A tryptophan on a β-strand, with a leucine and several aromatic residues nearby, marked the binding site on the target, the ribosomal silencing factor RsfS from Clostridia. The structures and the changes in binding described here were all computed, and none was measured.

Target sequence: MLKQIVKVLDDKKSIDICVLKIDRISTIADYFVICSGTSVTHTKAIADELEEKMRESGLELLHKEGYDFGKWILMDYGSVIVHIFTKEERNFYDLERIWADAEKIGVDNLLQVNYNNT

Starting binder, a 65-residue minibinder: MRRLSRRPRLENALRFLKYLLSRFLRRHGRGDEEEVEEVFMEVLSTMDDDMSEEEVVIIFMRALR

The binder met the target mainly through two helices. Helix 2 ran across the target's strand residues Trp72, Leu74 and Asp76, while helix 4 lay against its helical residues Phe92, Tyr93, Ile98 and Trp99. Each candidate carried one or more replacements in the binder and was compared with the current lead, initially the starting design.

H28N was best described as neutral for predicted binding. The binder's His28, in helix 2, had packed against the target's loop residue Thr27, and asparagine formed a hydrogen bond to it instead. Exchanging one peripheral contact for another apparently mattered little, and the starting design remained the lead.

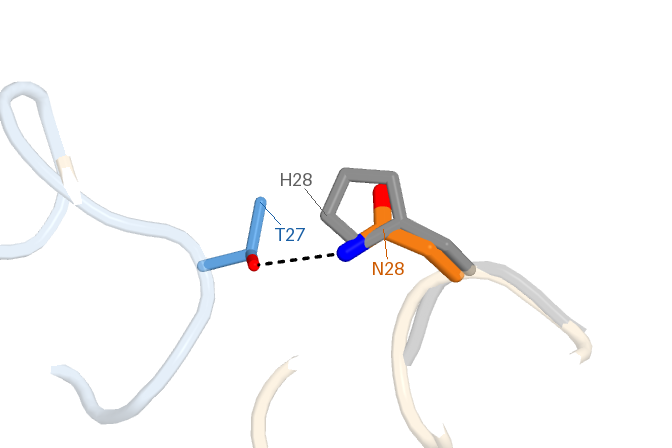
H28N beside target Thr27, with the old side chain in gray, the new one in orange and target residues in blue. Only one of the repeated predictions is pictured each time, with dashes for its possible hydrogen bonds; only those that persist from model to model count as bonds in the text.

According to the prediction, the F16T candidate bound far better than the current lead. Phe16, in binder helix 2, had covered target Glu65, Gly66, Trp72 and Leu74, whereas threonine touched only Trp72 and Leu74. Meanwhile, binder Met61 gained packing against target Trp72 and Leu95, and binder Arg9 against target Glu89. The ring may have been too bulky for this strand surface, keeping the rest of the binder from settling. F16T was carried forward.

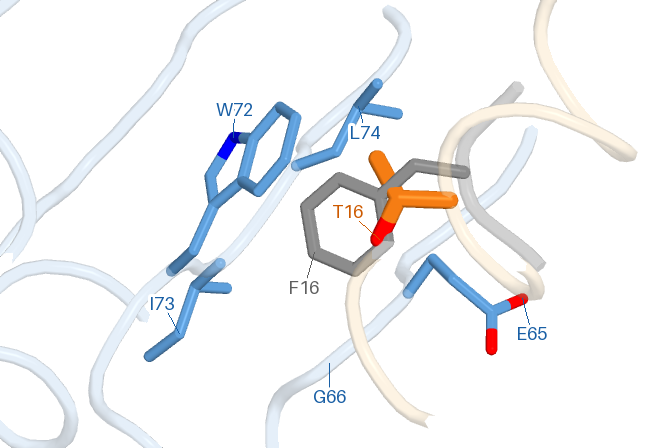
F16T with target Glu65, Gly66, Trp72, Ile73 and Leu74.

The predicted effect of E53N on binding was a large reduction. Glu53, in binder helix 4, had packed against both Phe92 and Tyr93 of the target, but the shorter, uncharged asparagine reached only Phe92. Glutamate's length and charge may both have helped it sit against this aromatic pair. The lead was unchanged.

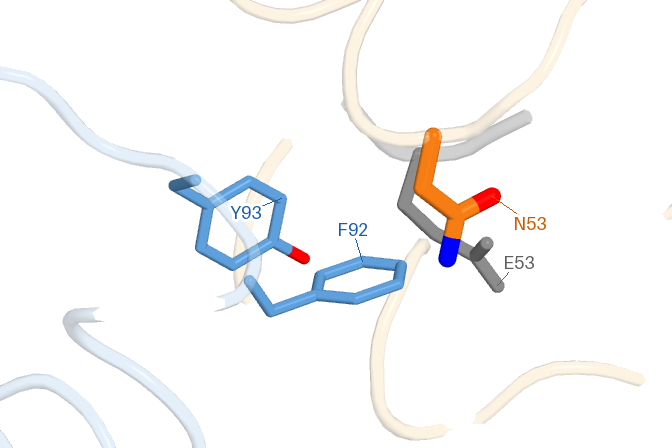
E53N with target Phe92 and Tyr93.

P8I was expected to lower affinity. Pro8, early in binder helix 2, had only grazed the target's loop residue Phe69, and isoleucine packed against it. The added contact did not explain the decline, although proline may have helped shape the start of the helix. Proline was retained.

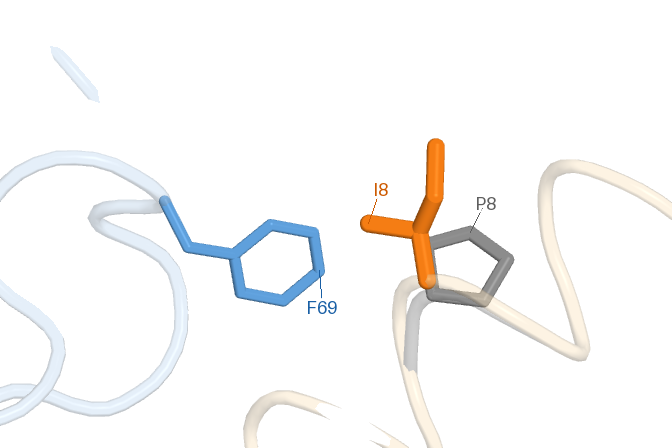
P8I beside target Phe69.

The candidate P8V+R9I+T16N showed a large loss in predicted affinity. Val8 packed on target Phe69, and Asn16 hydrogen-bonded to the backbone of target Trp72, as did binder Asn12. Ile9, however, lacked the salt bridge to target Glu89 and the packing on target Phe92 that Arg9 had supplied. The new hydrogen bonds may not have compensated, but no single replacement could be blamed, and none was kept.

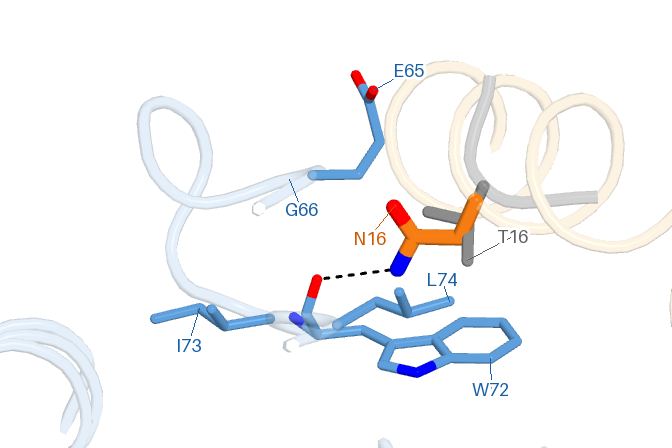
T16N with target Glu65, Gly66, Trp72, Ile73 and Leu74.

Grafting H28Q onto the current lead left its modelled grip about the same. Glutamine gave up histidine's packing on target Thr27 and found no lasting contact of its own. Together with the asparagine result, this suggested that binder position 28 contributed little. The lead stayed as it was.

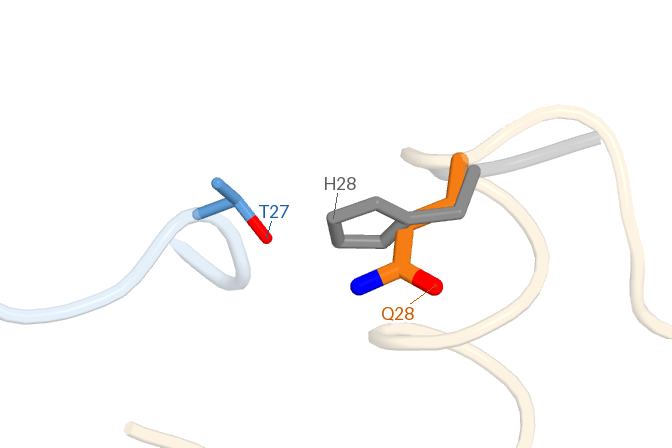
H28Q beside target Thr27.

R23S+E53M counted as a setback for predicted binding. Arg23, in binder helix 2, had formed a salt bridge with target Asp76 and hydrogen bonds to the backbone of target Ile28 and Gly78. Serine was too short to do more than brush this pocket. Met53 kept target Phe92 but lost Tyr93, so either replacement could have contributed, and both were dropped.

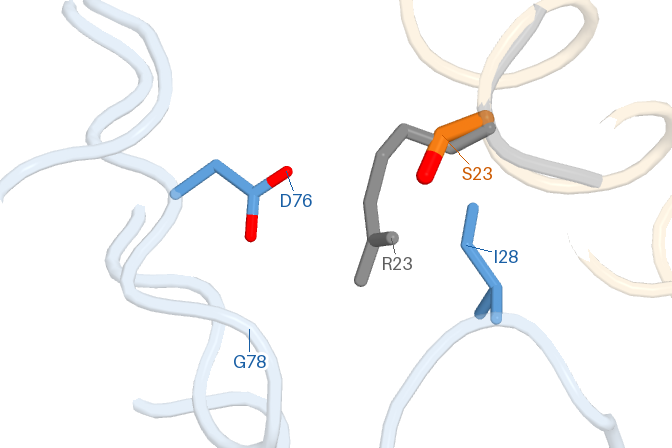
R23S with target Ile28, Asp76 and Gly78.

The prediction had Y19K+R23L binding far worse than the current lead. Tyr19, in binder helix 2, had packed on target His63, Leu74 and Asp76 and hydrogen-bonded to Asp76, whereas lysine contacted His63 and Glu65. Leu23 still packed on target Ile28 and Asp76 but could make no polar bonds with its side chain. The pair thus left Asp76 without either polar partner, a plausible cause of the loss, and was set aside.

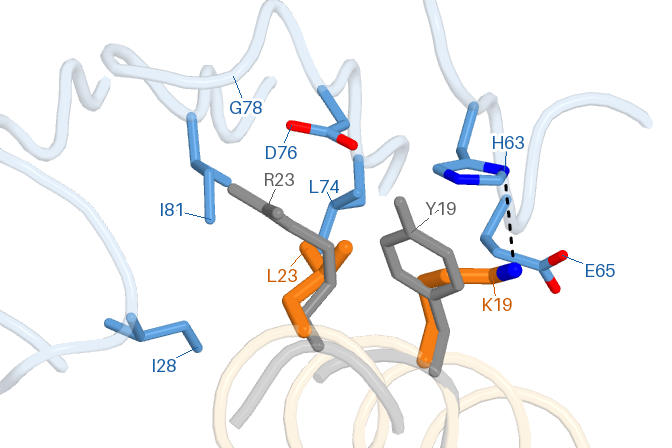
Y19K and R23L with target Ile28, His63, Glu65, Leu74, Asp76, Gly78 and Ile81.

The computed effect of R23M+E53M+V57Y was a large reduction in binding. Met23 added packing on target Ile81 but lost arginine's salt bridge and hydrogen bonds, and Met53 again missed target Tyr93. In helix 4, Tyr57 kept valine's contacts with target Trp72 and Tyr93 and also reached Ile98. The extra nonpolar contact apparently did not make up for what was lost, and the lead held.

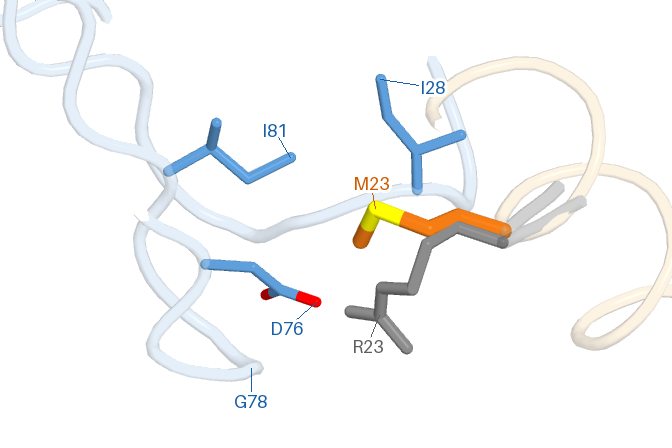
R23M with target Ile28, Asp76, Gly78 and Ile81.

T16V+E54N was expected to raise affinity. Valine, similar in shape to threonine but nonpolar, kept target Trp72 and Leu74 and added Glu65. In helix 4, Asn54 gave up glutamate's salt bridge to target Arg97 but packed on Tyr93 as well as Phe92. Binder Asn12 also gained a hydrogen bond to the backbone of target Trp72. A closer fit at either position could have been responsible, and this candidate became the current lead.

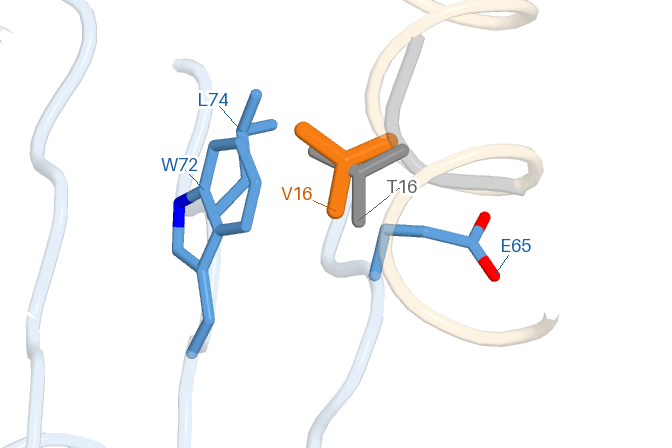
T16V with target Glu65, Trp72 and Leu74.

The candidate F24Y+H28Y+E53Q showed a large drop in computed affinity. Phe24, in binder helix 2, had packed on target Ile28, whereas Tyr24 only skimmed Thr27. Tyr28 was as marginal as the histidine before it. Gln53 lost target Tyr93 despite matching glutamate in length, hinting that charge mattered there, although the lost Ile28 contact could also have counted. None was adopted.

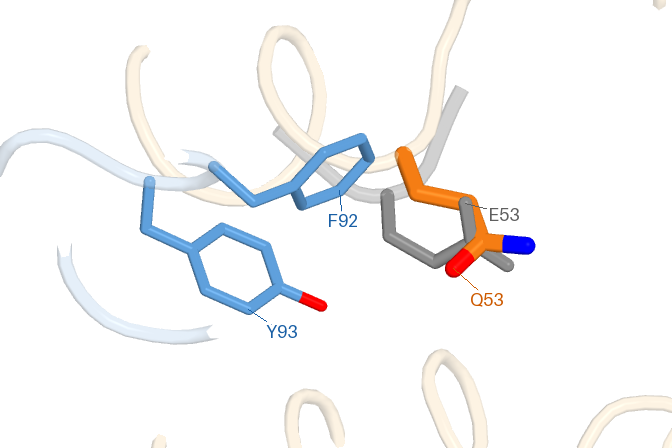
E53Q with target Phe92 and Tyr93.

Adding A13M to the current lead loosened its predicted grip. Ala13, in binder helix 2, had rested on target Trp72, and methionine extended to Tyr93 as well. Binder Arg9, however, lost its packing on target Glu89 and Tyr93, and binder Met61 lost target Trp72. The larger side chain probably crowded its neighbours, and alanine was retained.

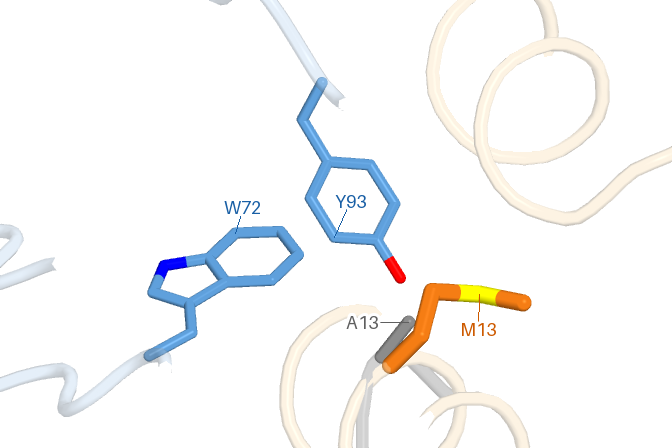
A13M with target Trp72 and Tyr93.

R23L+R27L rated as a severe setback for predicted binding. Binder Arg23 had anchored helix 2 at target Asp76, while binder Arg27 had packed on target Thr27 and hydrogen-bonded to its backbone. Leucine side chains could supply none of these polar bonds. The candidate could not be placed reliably on the target, so its contacts remained uncertain, and both arginines stayed in the lead.

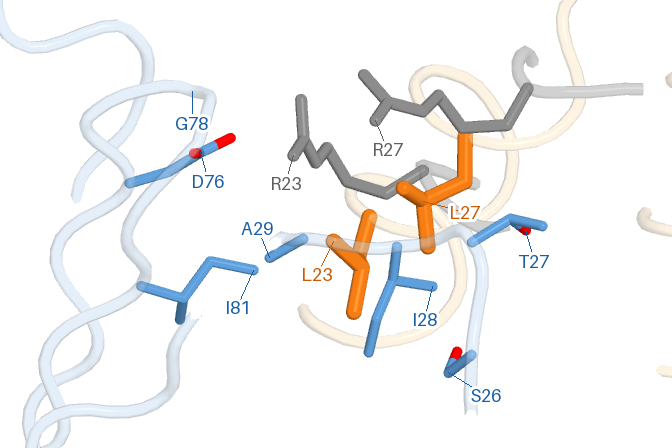
R23L and R27L, laid onto the earlier design's pose, with target Ser26, Thr27, Ile28, Ala29, Asp76, Gly78 and Ile81.

According to the prediction, E53D+I58V bound less well than the current lead. Asp53 preserved the negative charge but lost target Tyr93, while Val58, in helix 4, kept isoleucine's contact with target Ile98. Charge alone therefore seemed insufficient at binder position 53, although a cost from the smaller valine could not be excluded. The pair was not kept.

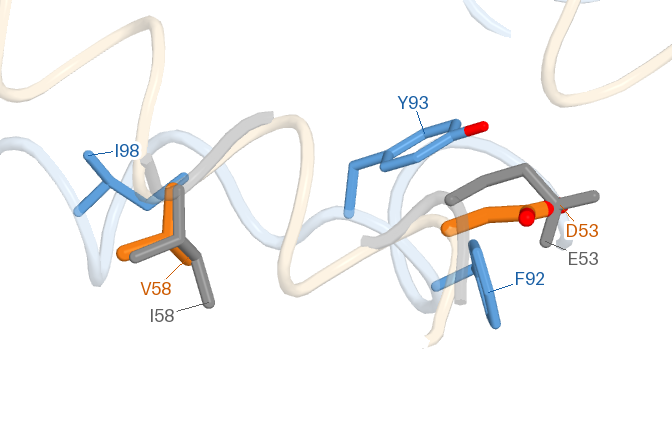
E53D and I58V with target Phe92, Tyr93 and Ile98.

The effect of R9E on modelled binding was a large reduction. Arg9, in binder helix 2, had paired with target Glu89 and lain against Phe92 and Tyr93. Glutamate left both rings and placed a negative charge close to Glu89. It found a salt bridge with target Lys71, but this apparently did not offset the repulsion and lost packing. Arginine was retained.

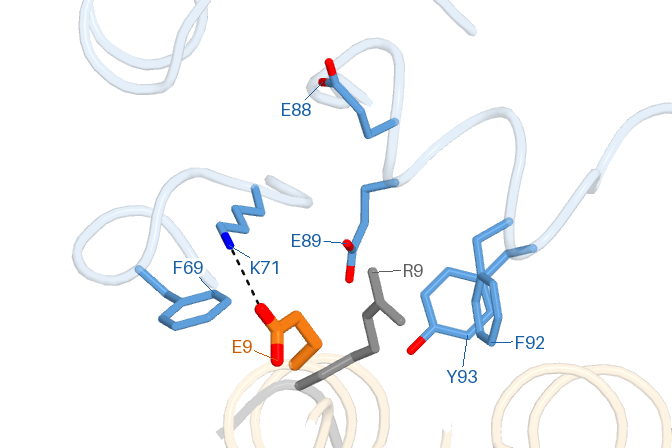
R9E with target Phe69, Lys71, Glu88, Glu89, Phe92 and Tyr93.

R9K+L20E+R23K was expected to leave affinity about intact. Lys9 reproduced arginine's salt bridge and packing, and Lys23 kept the salt bridge to target Asp76 and the backbone hydrogen bonds to Ile28 and Gly78. Glu20, in helix 2, packed on target Leu74 as leucine had. A long, positive side chain thus seemed sufficient at binder positions 9 and 23. With no gain, the lead was unchanged.

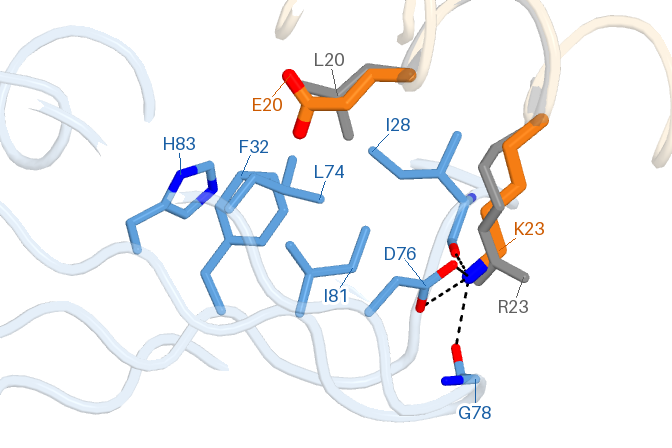
L20E and R23K with target Ile28, Phe32, Leu74, Asp76, Gly78, Ile81 and His83.

The candidate R9L+L64V+R65Y showed a large loss in predicted affinity. Leu9 packed on target Phe69, Lys71, Glu89 and Tyr93, but lost Phe92 and the salt bridge to Glu89. Val64, at the end of helix 4, kept a backbone hydrogen bond to target Ser26 and added packing on Ile28. At the binder's terminus, Tyr65 kept target Ile25 and Trp99 but lost arginine's salt bridge to Asp101. The result fitted a need for positive charge at position 9 without isolating it, and the candidate was dropped.

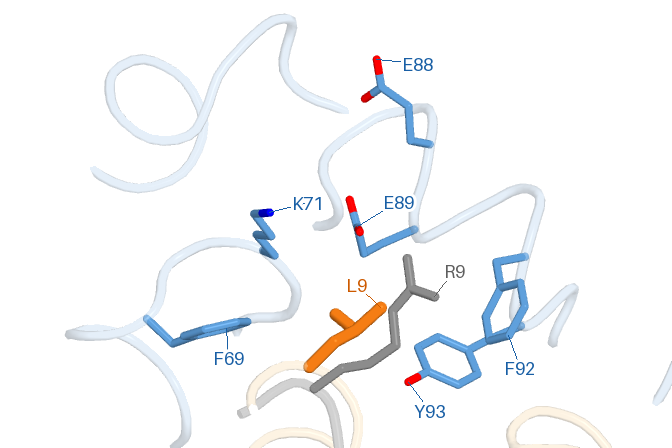
R9L with target Phe69, Lys71, Glu88, Glu89, Phe92 and Tyr93.

Grafting R23K+I58E+R65Q onto the current lead improved its predicted grip. Lys23 again preserved the polar bonds around target Asp76. Glu58 still packed on target Ile98 and added a salt bridge to Arg97, although binder Arg62 now lay near that same positive residue. Gln65 kept its packing on target Ile25 and Trp99, trading the Asp101 salt bridge for a hydrogen bond to the backbone of Ile98. The new polar contacts may have driven the gain, but their effects were not separated. All three replacements were carried forward.

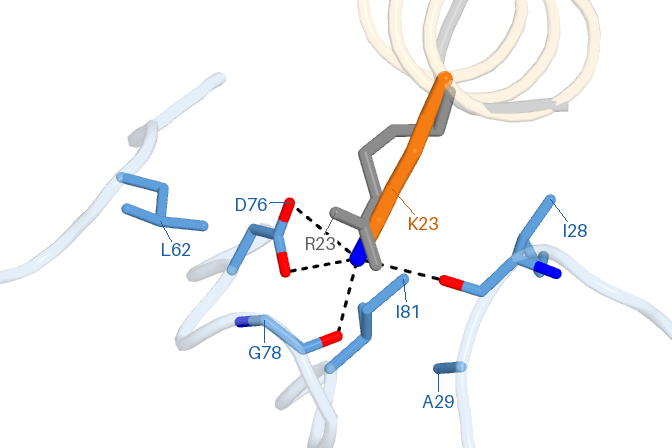
R23K with target Ile28, Ala29, Leu62, Asp76, Gly78 and Ile81.

This candidate was the best overall, differing from the start by F16V+R23K+E54N+I58E+R65Q. It was predicted to bind far better than the starting design, with a confidently modelled interface.

Final binder: MRRLSRRPRLENALRVLKYLLSKFLRRHGRGDEEEVEEVFMEVLSTMDDDMSENEVVEIFMRALQ

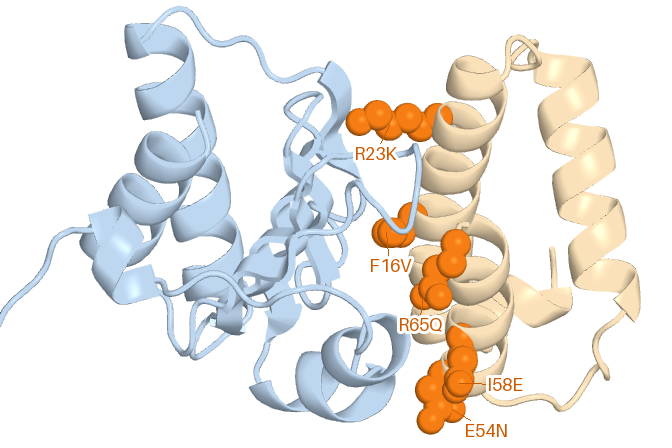
The final complex, with the target in pale blue, the binder in pale orange and the side chains that differ from the start as orange spheres.

The predictions favored a binder with compact side chains over target Trp72 and Leu74: alanine at position 13, and valine or threonine at position 16. On either side, they favored arginine or lysine at position 9, facing target Glu89, and at position 23, facing target Asp76 and the nearby loop backbone. The best design also kept Tyr19 bonded to Asp76. In helix 4, glutamate was preferred at position 53, as the only residue tried there that reached both Phe92 and Tyr93 of the target. Binder Val57 and Met61 supplied nonpolar packing around target Trp72, while Asn54, Glu58 and Gln65 were favored as parts of combinations. Position 28 tolerated polar alternatives.

The predictions disfavored bulk at binder positions 13 and 16, isoleucine in place of Pro8, and a negative charge facing target Glu89. Every candidate that removed the positive charge at position 9 or 23 was also predicted to bind less well, even when it gained packing in return.